Reading a nanobody interface, substitution by substitution

The surface this nanobody covers is a stretch of beta strands, with neighbouring loops and a helix, on a DUF2283 domain-containing protein from an unclassified Pseudonocardia. It mixes nonpolar patches with acidic and basic side chains. All structures and binding effects described here are computed, not measured.

Target sequence: MSVTLELDTSGDVAYLRFERLSADDARRVRTALVEDRQGVMYGALDFENEGKGRMVGLEILNASKRLPGRWLSEGENGE

Starting nanobody: EVQLVESGGGLVQAGGSLRLSCAASGRTDSIKSMGWFRQAPGKERTFVARIVLLNNDTYYADSVKGRFTISRDNAKNTVYLQMNSLKPEDTAIYYCAAGLRYFFSGEYDYWGQGTQVTVSS

Backbone model:
């Protein structure tokens, strides 16, 4: 099993990937936004099979401030 | 299967304005976000702006905040980037992107061919 952390440093967004999908399966991903009551957006949970399946990844906003620093270094180099 | 066509690029003097357009066609019903990236000569492509199609929330790179505005036209599958107070540092090829994710850009994105913006002093 491999879980990967991918960083888009220009947008400060991280993606924690549990599963790599085909293009067709990626179109059937249903996403739940994660927002608190003050309207602060944290990210998104991505589920396969239009939400009926397993979680395939997590999108994390403000990654540089919300992930442990050790993870940010490993994400850039880790696989 | 999703095609993106950018327009509106060109040559402009510093302090000027341009409006970029990106028209999406094909299988657009699964697109969750659209946005703009840019690539200056010799540099990596970097994030400029994103709009989340579910709720029209917008996100901007710090370098363009307050000067650029992303918007969409629901009656057309089109997003726009209004670029004001342009600086020579804004010179780049600007790419439209459409994503199957709300925030993360990567493997599941569709990309246009790009449109050149050149800002002269």
């Amino acid at each position: 099993m491999s879980v990967t952390l991918e960083l888009d440093t220009s947008g400060d967004v991280a993606y924690l990937r549990f599963e790599r999908l085909s293009a067709d399966d990626a179109r059937r991903v249903r996403t739940a936004l994660v927002e608190d009551r003050q309207g602060v957006m944290y990210g998104a949970l991505d589920f396969e099979n239009e939400g009926k399946g397993r979680m395939v990844g997590l999108e994390i906003l403000n990654a540089s401030k919300r992930l442990p620093g050790r993870w940010l270094s490993e994400g850039e180099n880790g696989e | 299967e999703v095609q993106l066509v950018e327009s509106g690029g060109g040559l402009v003097q510093a302090g000027g304005s341009l409006r970029l357009s990106c028209a999406a066609s094909g299988r657009t019903d699964s697109i969750k976000s659209m946005g703009w990236f840019r690539q200056a000569p010799g540099k990596e492509r970097t994030f400029v702006a994103r709009i989340v199609l579910l709720n029209n929330d917008t996100y901007y790179a710090d370098s363009v905040k307050g000067r650029f505005t992303i918007s969409r036209d629901n009656a057309k599958n089109t997003v726009y980037l209004q670029m004001n107070s342009l600086k020579p540092e804004d010179t780049a090829i600007y790419y439209c992107a459409a994503g199957l994710r709300y925030f993360f850009s990567g493997e599941y994105d569709y990309w246009g061919q790009g449109t050149q913006v050149t800002v002269s002093s």

Residues are numbered sequentially along each chain, not by an antibody scheme. At the outset, the binder's CDR3 loop lies against the target's strands, with backbone hydrogen bonds to target Glu59, while CDR1, CDR2 and the framework add contacts around it. Each mutant is made from the running best, initially the starting nanobody, and compared with it.

Mutant 1. What does F104V do in CDR3? Prediction: it is expected to hurt badly. Binder Phe104 rests against target Glu6, Asp8, Val13 and Tyr15, and its backbone hydrogen-bonds to Glu59. With valine, the complex cannot be modelled reliably. The smaller side chain may leave too little contact to hold this version of the loop.

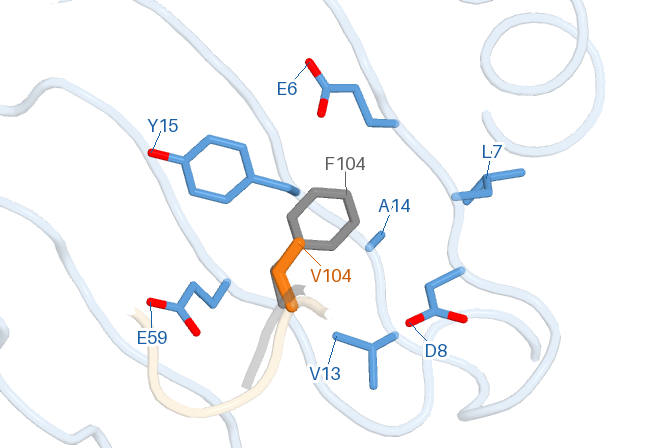
F104V near target Glu6, Val13 and Tyr15, with the old side chain gray, the new one orange and target residues blue. Throughout, dashed lines are the polar contacts of just the one model drawn; some don't hold up in repeat predictions, and the text doesn't count them.

Mutant 2. How does S30K in CDR1 fare together with Y59I in CDR2? Prediction: the pair is expected to hurt. Binder Ser30 touches target Arg27, and binder Tyr59 lies against target Leu61. The mutant's placement is uncertain. Lysine could repel the arginine, or isoleucine could cover the leucine less well than a ring.

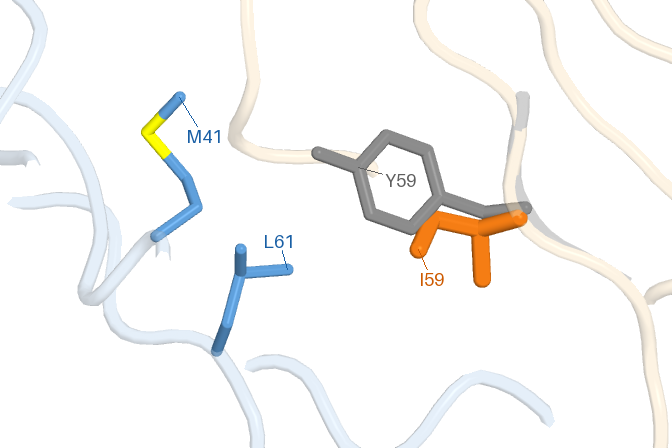
Y59I near target Met41 and Leu61, with the mutant laid onto the earlier design's pose.

Mutant 3. What follows from L54F in CDR2 and R101F in CDR3? Prediction: together they are expected to help. Binder Phe54 presses against target Leu33, which leucine only grazes. Binder Phe101 gives up arginine's hydrogen bond to target Tyr15 and salt bridge to Asp46, and lies against Val29, Asp46 and Glu59. Added nonpolar contact may outweigh the lost bonds. This becomes the running best.

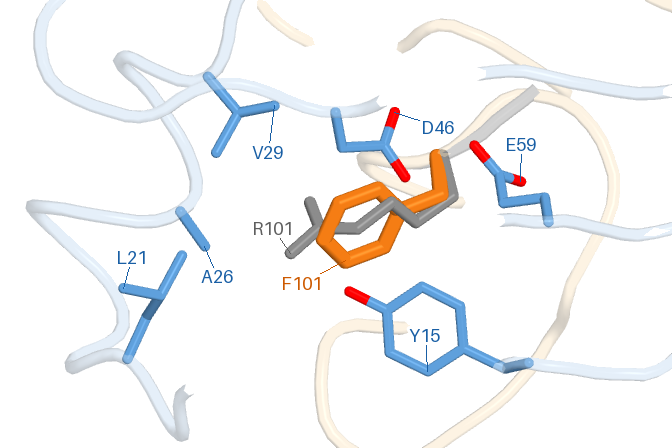
R101F among target Tyr15, Val29, Asp46 and Glu59.

Mutant 4. What happens with F101R alone? Prediction: this reversal is expected to hurt. Binder Arg101 regains its bonds to target Tyr15 and Asp46 but lacks the ring's contact with Val29. Phenylalanine at 101 therefore contributes in this setting, and a salt bridge is no guarantee of improvement.

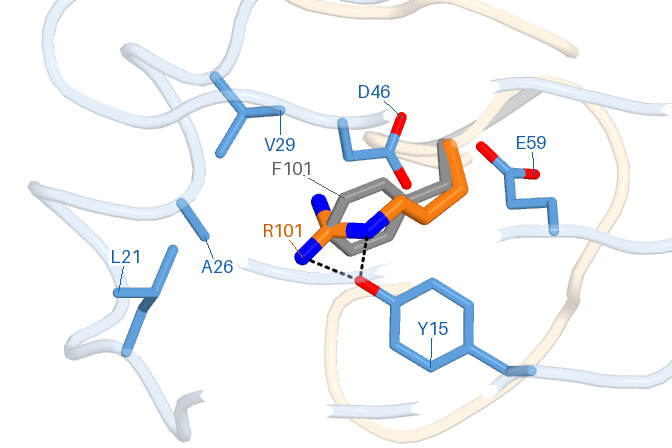
F101R beside target Tyr15, Val29 and Asp46.

Mutant 5. Does N56G in CDR2 matter? Prediction: it is expected to make little difference. Neither asparagine nor glycine keeps a lasting contact with the target, so there is little to gain or lose. The running best keeps Asn56.

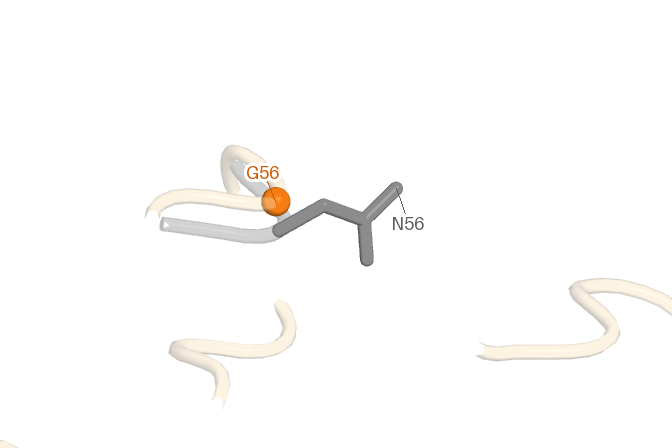
N56G, with no target residue close enough to be drawn.

Mutant 6. How does F104V fare with Phe54 and Phe101 in the binder? Prediction: here it is expected to help. Valine drops the ring's contacts with target Glu6 and Ala14, stays against Val13 and Tyr15, and adds packing against Glu59 while keeping the backbone bond. The contacts do not explain the contrast with mutant 1, but the rest of the binder evidently matters. Val104 joins the running best.

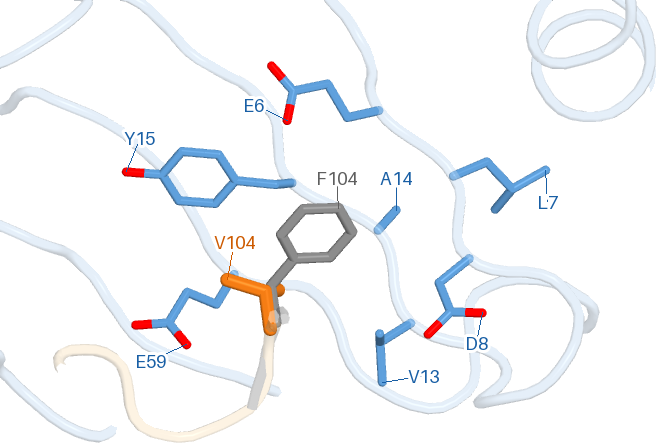
F104V near target Val13, Tyr15 and Glu59.

Mutant 7. What about F101R now that the binder has Val104? Prediction: it is expected to hurt severely. Phe101's packing against target Val29, Asp46 and Glu59 gives way to a complex with no dependable arrangement. Mutant 1 also combines binder Arg101, Tyr102 and Val104, which suggests that this combination seats the loop poorly.

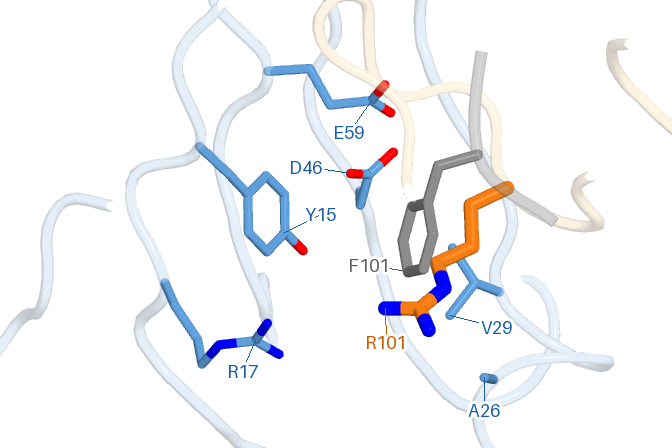
F101R near target Val29, Asp46 and Glu59, with the mutant laid onto the earlier design's pose.

Mutant 8. What is the effect of R27Y in CDR1? Prediction: the substitution is expected to hurt greatly. Binder Arg27 touches the target's own Arg27 despite their like charges. Tyrosine removes that repulsion but makes no sustained contact, and binder Val104 loses target Val13. These changes hardly account for so large a setback.

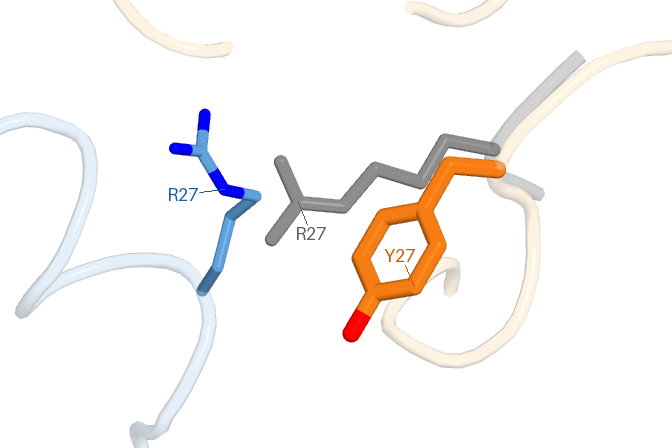
R27Y in the binder, beside target Arg27.

Mutant 9. Where does E107Y in CDR3 lead? Prediction: it is expected to hurt a great deal. Binder Glu107 forms a salt bridge with target Arg20, which neutral tyrosine cannot replace. No trustworthy pose emerges, suggesting that the charge pair helps to position the loop.

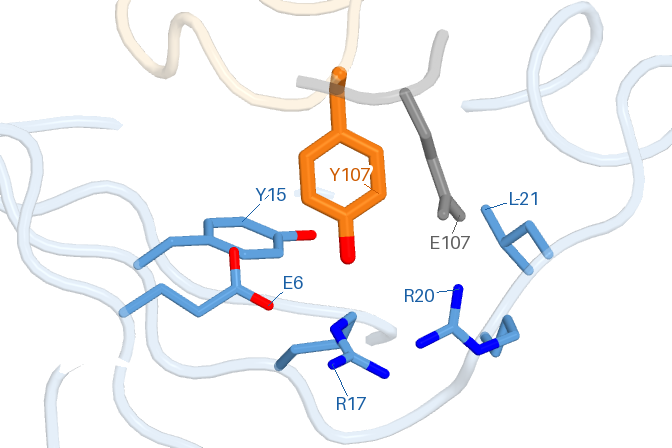
E107Y near target Arg17 and Arg20.

Mutant 10. What comes of D57S in CDR2 with F101R and Y102A in CDR3? Prediction: the set is expected to help. Binder Ser57 brushes target Leu33 and Met41, where aspartate has no lasting contact. Binder Arg101 bonds to target Tyr15, Asp46 and the Ala26 backbone. Binder Ala102 gives up tyrosine's packing on target Thr31 and Leu33 but keeps the backbone bond to Glu59. Elsewhere, binder Phe54 reaches target Thr31, and binder Glu107 pairs with target Arg17. Shrinking residue 102 may let the loop settle with arginine beside it, though Ser57 could also be responsible. All three substitutions are carried forward.

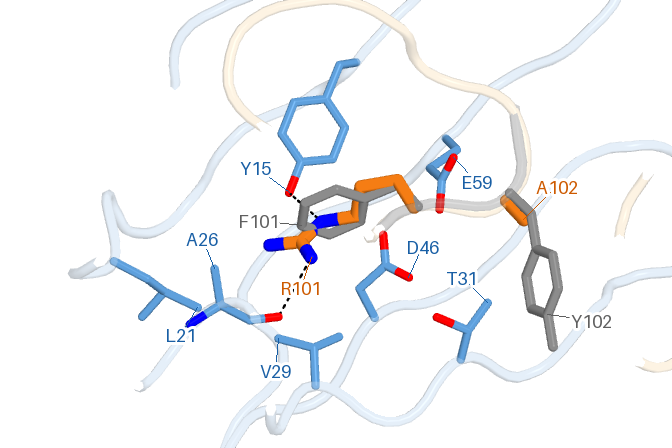
F101R and Y102A near target Tyr15, Thr31, Asp46 and Glu59.

Mutant 11. How do R27S in CDR1 and F103Y and V104Y in CDR3 work together? Prediction: they are expected to hurt. Binder Ser27 loses touch with target Arg27. Binder Tyr103 stays against target Leu33, Gly43, Ala44 and Leu61 but loses Met41, while binder Tyr104 gains a hydrogen bond to target Glu6 and wider packing. The hydroxyl at 103 may suit its nonpolar surroundings poorly, but no single substitution can be blamed.

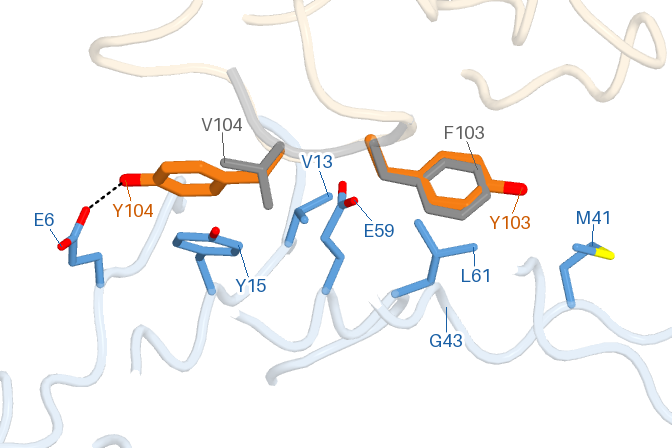
F103Y and V104Y among target Glu6, Tyr15, Met41 and Leu61.

Mutant 12. What does F54Y do in CDR2? Prediction: the added hydroxyl is expected to hurt. Binder Phe54 covers target Thr31 and Leu33, whereas tyrosine keeps only Leu33. A longer, more polar side chain seems to fit this patch less well.

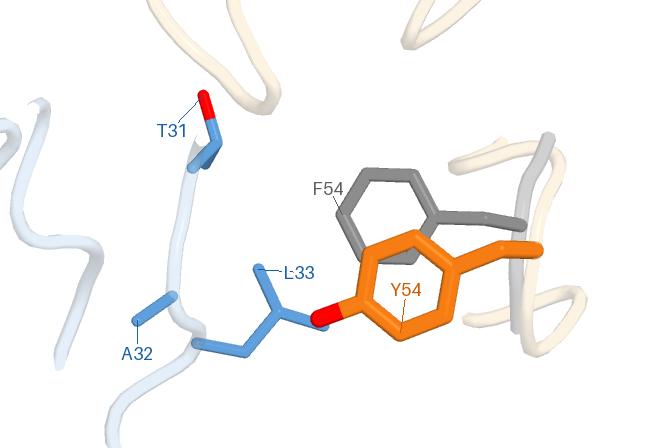
F54Y beside target Thr31, Ala32 and Leu33.

Mutant 13. And F54L at the same position? Prediction: returning to leucine is expected to help. It keeps contact with target Thr31 and Leu33. Binder Asn55 now meets target Leu33, binder Arg101 forms a salt bridge with target Glu6, and binder Phe103 regains packing on target Glu59, although binder Glu107 lets go of target Arg17. The smaller side chain may allow its neighbours to settle closer. This is the new running best.

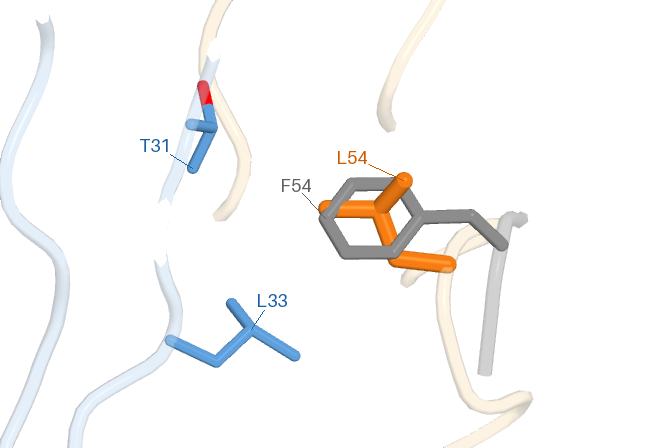
F54L beside target Thr31 and Leu33.

Mutant 14. What does R101F do in this setting? Prediction: it is expected to hurt. Phenylalanine lies against target Asp46 and Glu59, losing arginine's salt bridge to Glu6 and contact with Tyr15. It also misses target Val29, which it touches in mutant 3. The preference at 101 has reversed, perhaps because the altered loop presents this side chain differently.

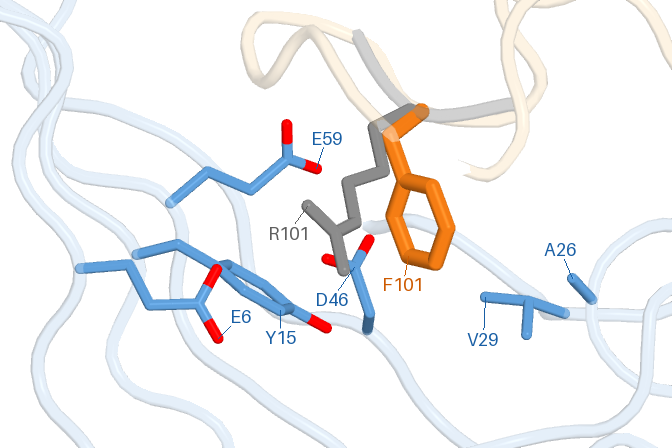
R101F near target Glu6, Tyr15, Asp46 and Glu59.

Mutant 15. What results from K32N in CDR1 with R101W and Y110D in CDR3? Prediction: the combination is expected to hurt heavily. In the running best, binder Lys32 hydrogen-bonds to the target's Val29 backbone, binder Arg101 pairs with target Glu6, and binder Tyr110 hydrogen-bonds to target Arg27. The mutant has no convincing placement, plausibly because several polar anchors change at once.

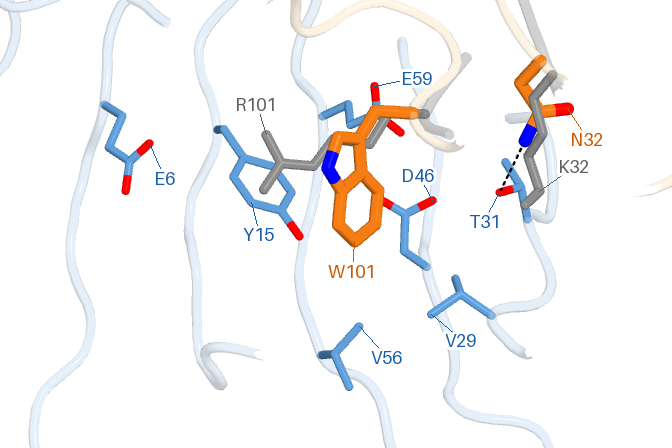
R101W and K32N near target Glu6, Val29, Thr31 and Glu59.

Mutant 16. How does Y59W in CDR2 fare with E107K and Y110T in CDR3? Prediction: the set is expected to hurt sharply. Binder Trp59 adds target Met41 to its contact with Leu61. However, binder Lys107 loses the salt bridge to target Arg20, binder Thr110 loses the hydrogen bond to target Arg27, and binder Phe103 leaves target Leu33. Facing an arginine with lysine is a likely cost, consistent with mutant 9, but is not tested alone.

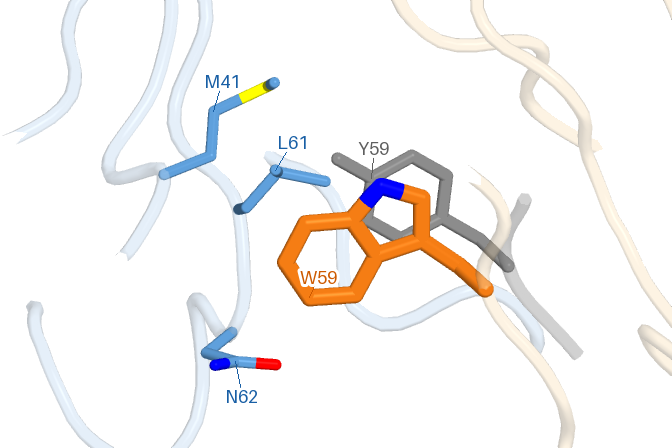
Y59W near target Met41, Leu61 and Asn62.

Mutant 17. What happens with S30T in CDR1, Y59E in CDR2 and A102V in CDR3? Prediction: these are expected to hurt markedly. Binder Thr30 still touches target Arg27, and binder Val102 adds packing on target Thr31, Leu33 and Ala44. Binder Glu59, though, scarcely reaches target Leu61, and the binder's framework residues Thr46 and Phe47 lose target Ser10. A charge facing leucine, or extra bulk under the loop, may tilt the binder.

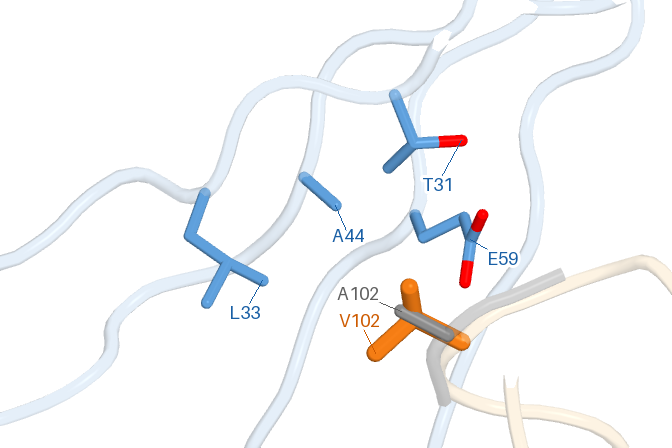
A102V among target Thr31, Leu33, Ala44 and Glu59.

Mutant 18. What is the effect of R101S in CDR3? Prediction: serine is expected to hurt substantially. It loses arginine's salt bridge to target Glu6 and contact with Tyr15, and only skims Glu59. Binder Thr46 and Val104 also lose target Ser10 and Ala14, respectively. Since arginine and phenylalanine each work in some setting, reach may matter here as well as charge.

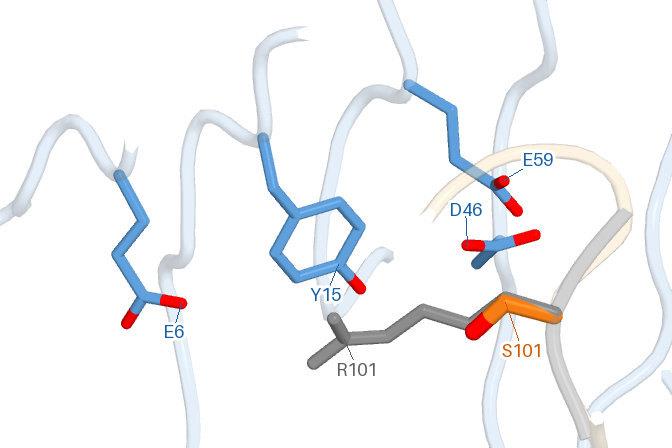
R101S near target Glu6, Tyr15, Asp46 and Glu59.

Mutant 19. What do A102V, G106N and Y108N do together in CDR3? Prediction: they are expected to hurt. Binder Val102 gains target Thr31 and Leu33, while binder Leu54 and Asn55 lose those residues, respectively, hinting at competition for space. Binder Asn106 grazes target Ala26, where glycine has no lasting contact. Binder Tyr108 spans target Leu21, Ser22, Ala23 and Ala26 and hydrogen-bonds to the Leu21 backbone, whereas asparagine keeps only Ala23. Binder Arg101 also loses its salt bridge. The individual costs cannot be separated.

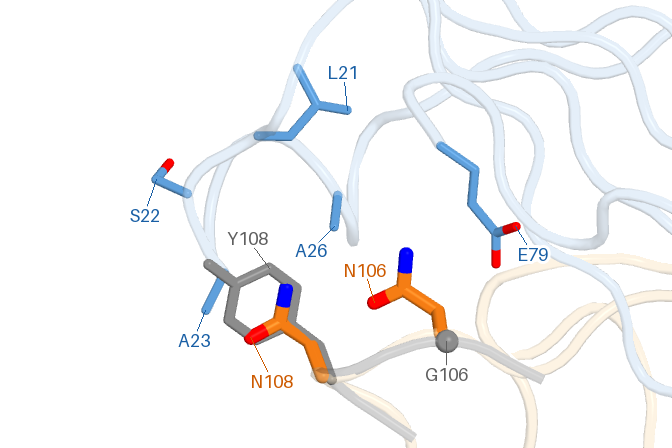
Y108N and G106N near target Leu21, Ser22, Ala23 and Ala26.

The best design overall is mutant 13, which differs from the start by D57S, Y102A and F104V. It is predicted to bind far better than the starting nanobody, and its interface is modelled with confidence.

Final nanobody: EVQLVESGGGLVQAGGSLRLSCAASGRTDSIKSMGWFRQAPGKERTFVARIVLLNNSTYYADSVKGRFTISRDNAKNTVYLQMNSLKPEDTAIYYCAAGLRAFVSGEYDYWGQGTQVTVSS

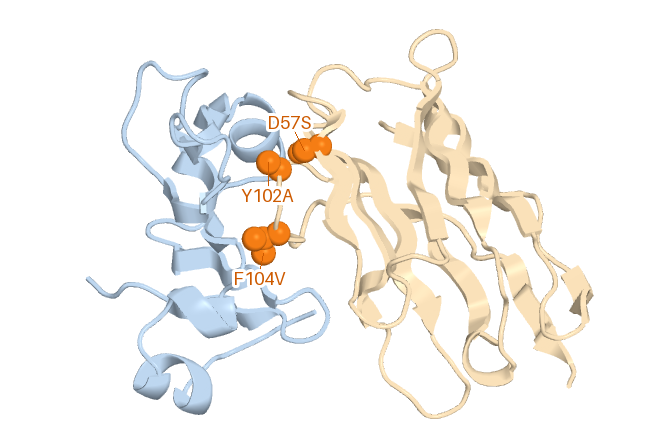
The whole final complex, with the target pale blue, the binder pale orange and side chains that differ from the start as orange spheres.

For this target, the predictions favor a CDR3 whose residues 102 to 104 hydrogen-bond through their backbone to target Glu59. Binder Phe103 covers the largely nonpolar patch formed by target Leu33, Met41, Gly43, Ala44 and Leu61. It is flanked by a small alanine at 102 and a compact valine at 104, facing target Val13 and Tyr15. In that setting, the preferred binder residues are arginine at 101, reaching target Glu6, and leucine at 54, against target Thr31 and Leu33.

Around this core, the predictions favor an acidic side chain at binder position 107 for target Arg20, and keeping binder Arg27 despite its like-charged neighbour. The binder's Lys32, Tyr59, Tyr108 and Tyr110 also look worth keeping, though each is changed only alongside other residues. The predictions argue against a short side chain at 101, a ring at 54 in the final setting, and losing the negative charge at 107. Choices at 101 and 104 reverse as the surrounding binder changes, so they are best judged together with their neighbours.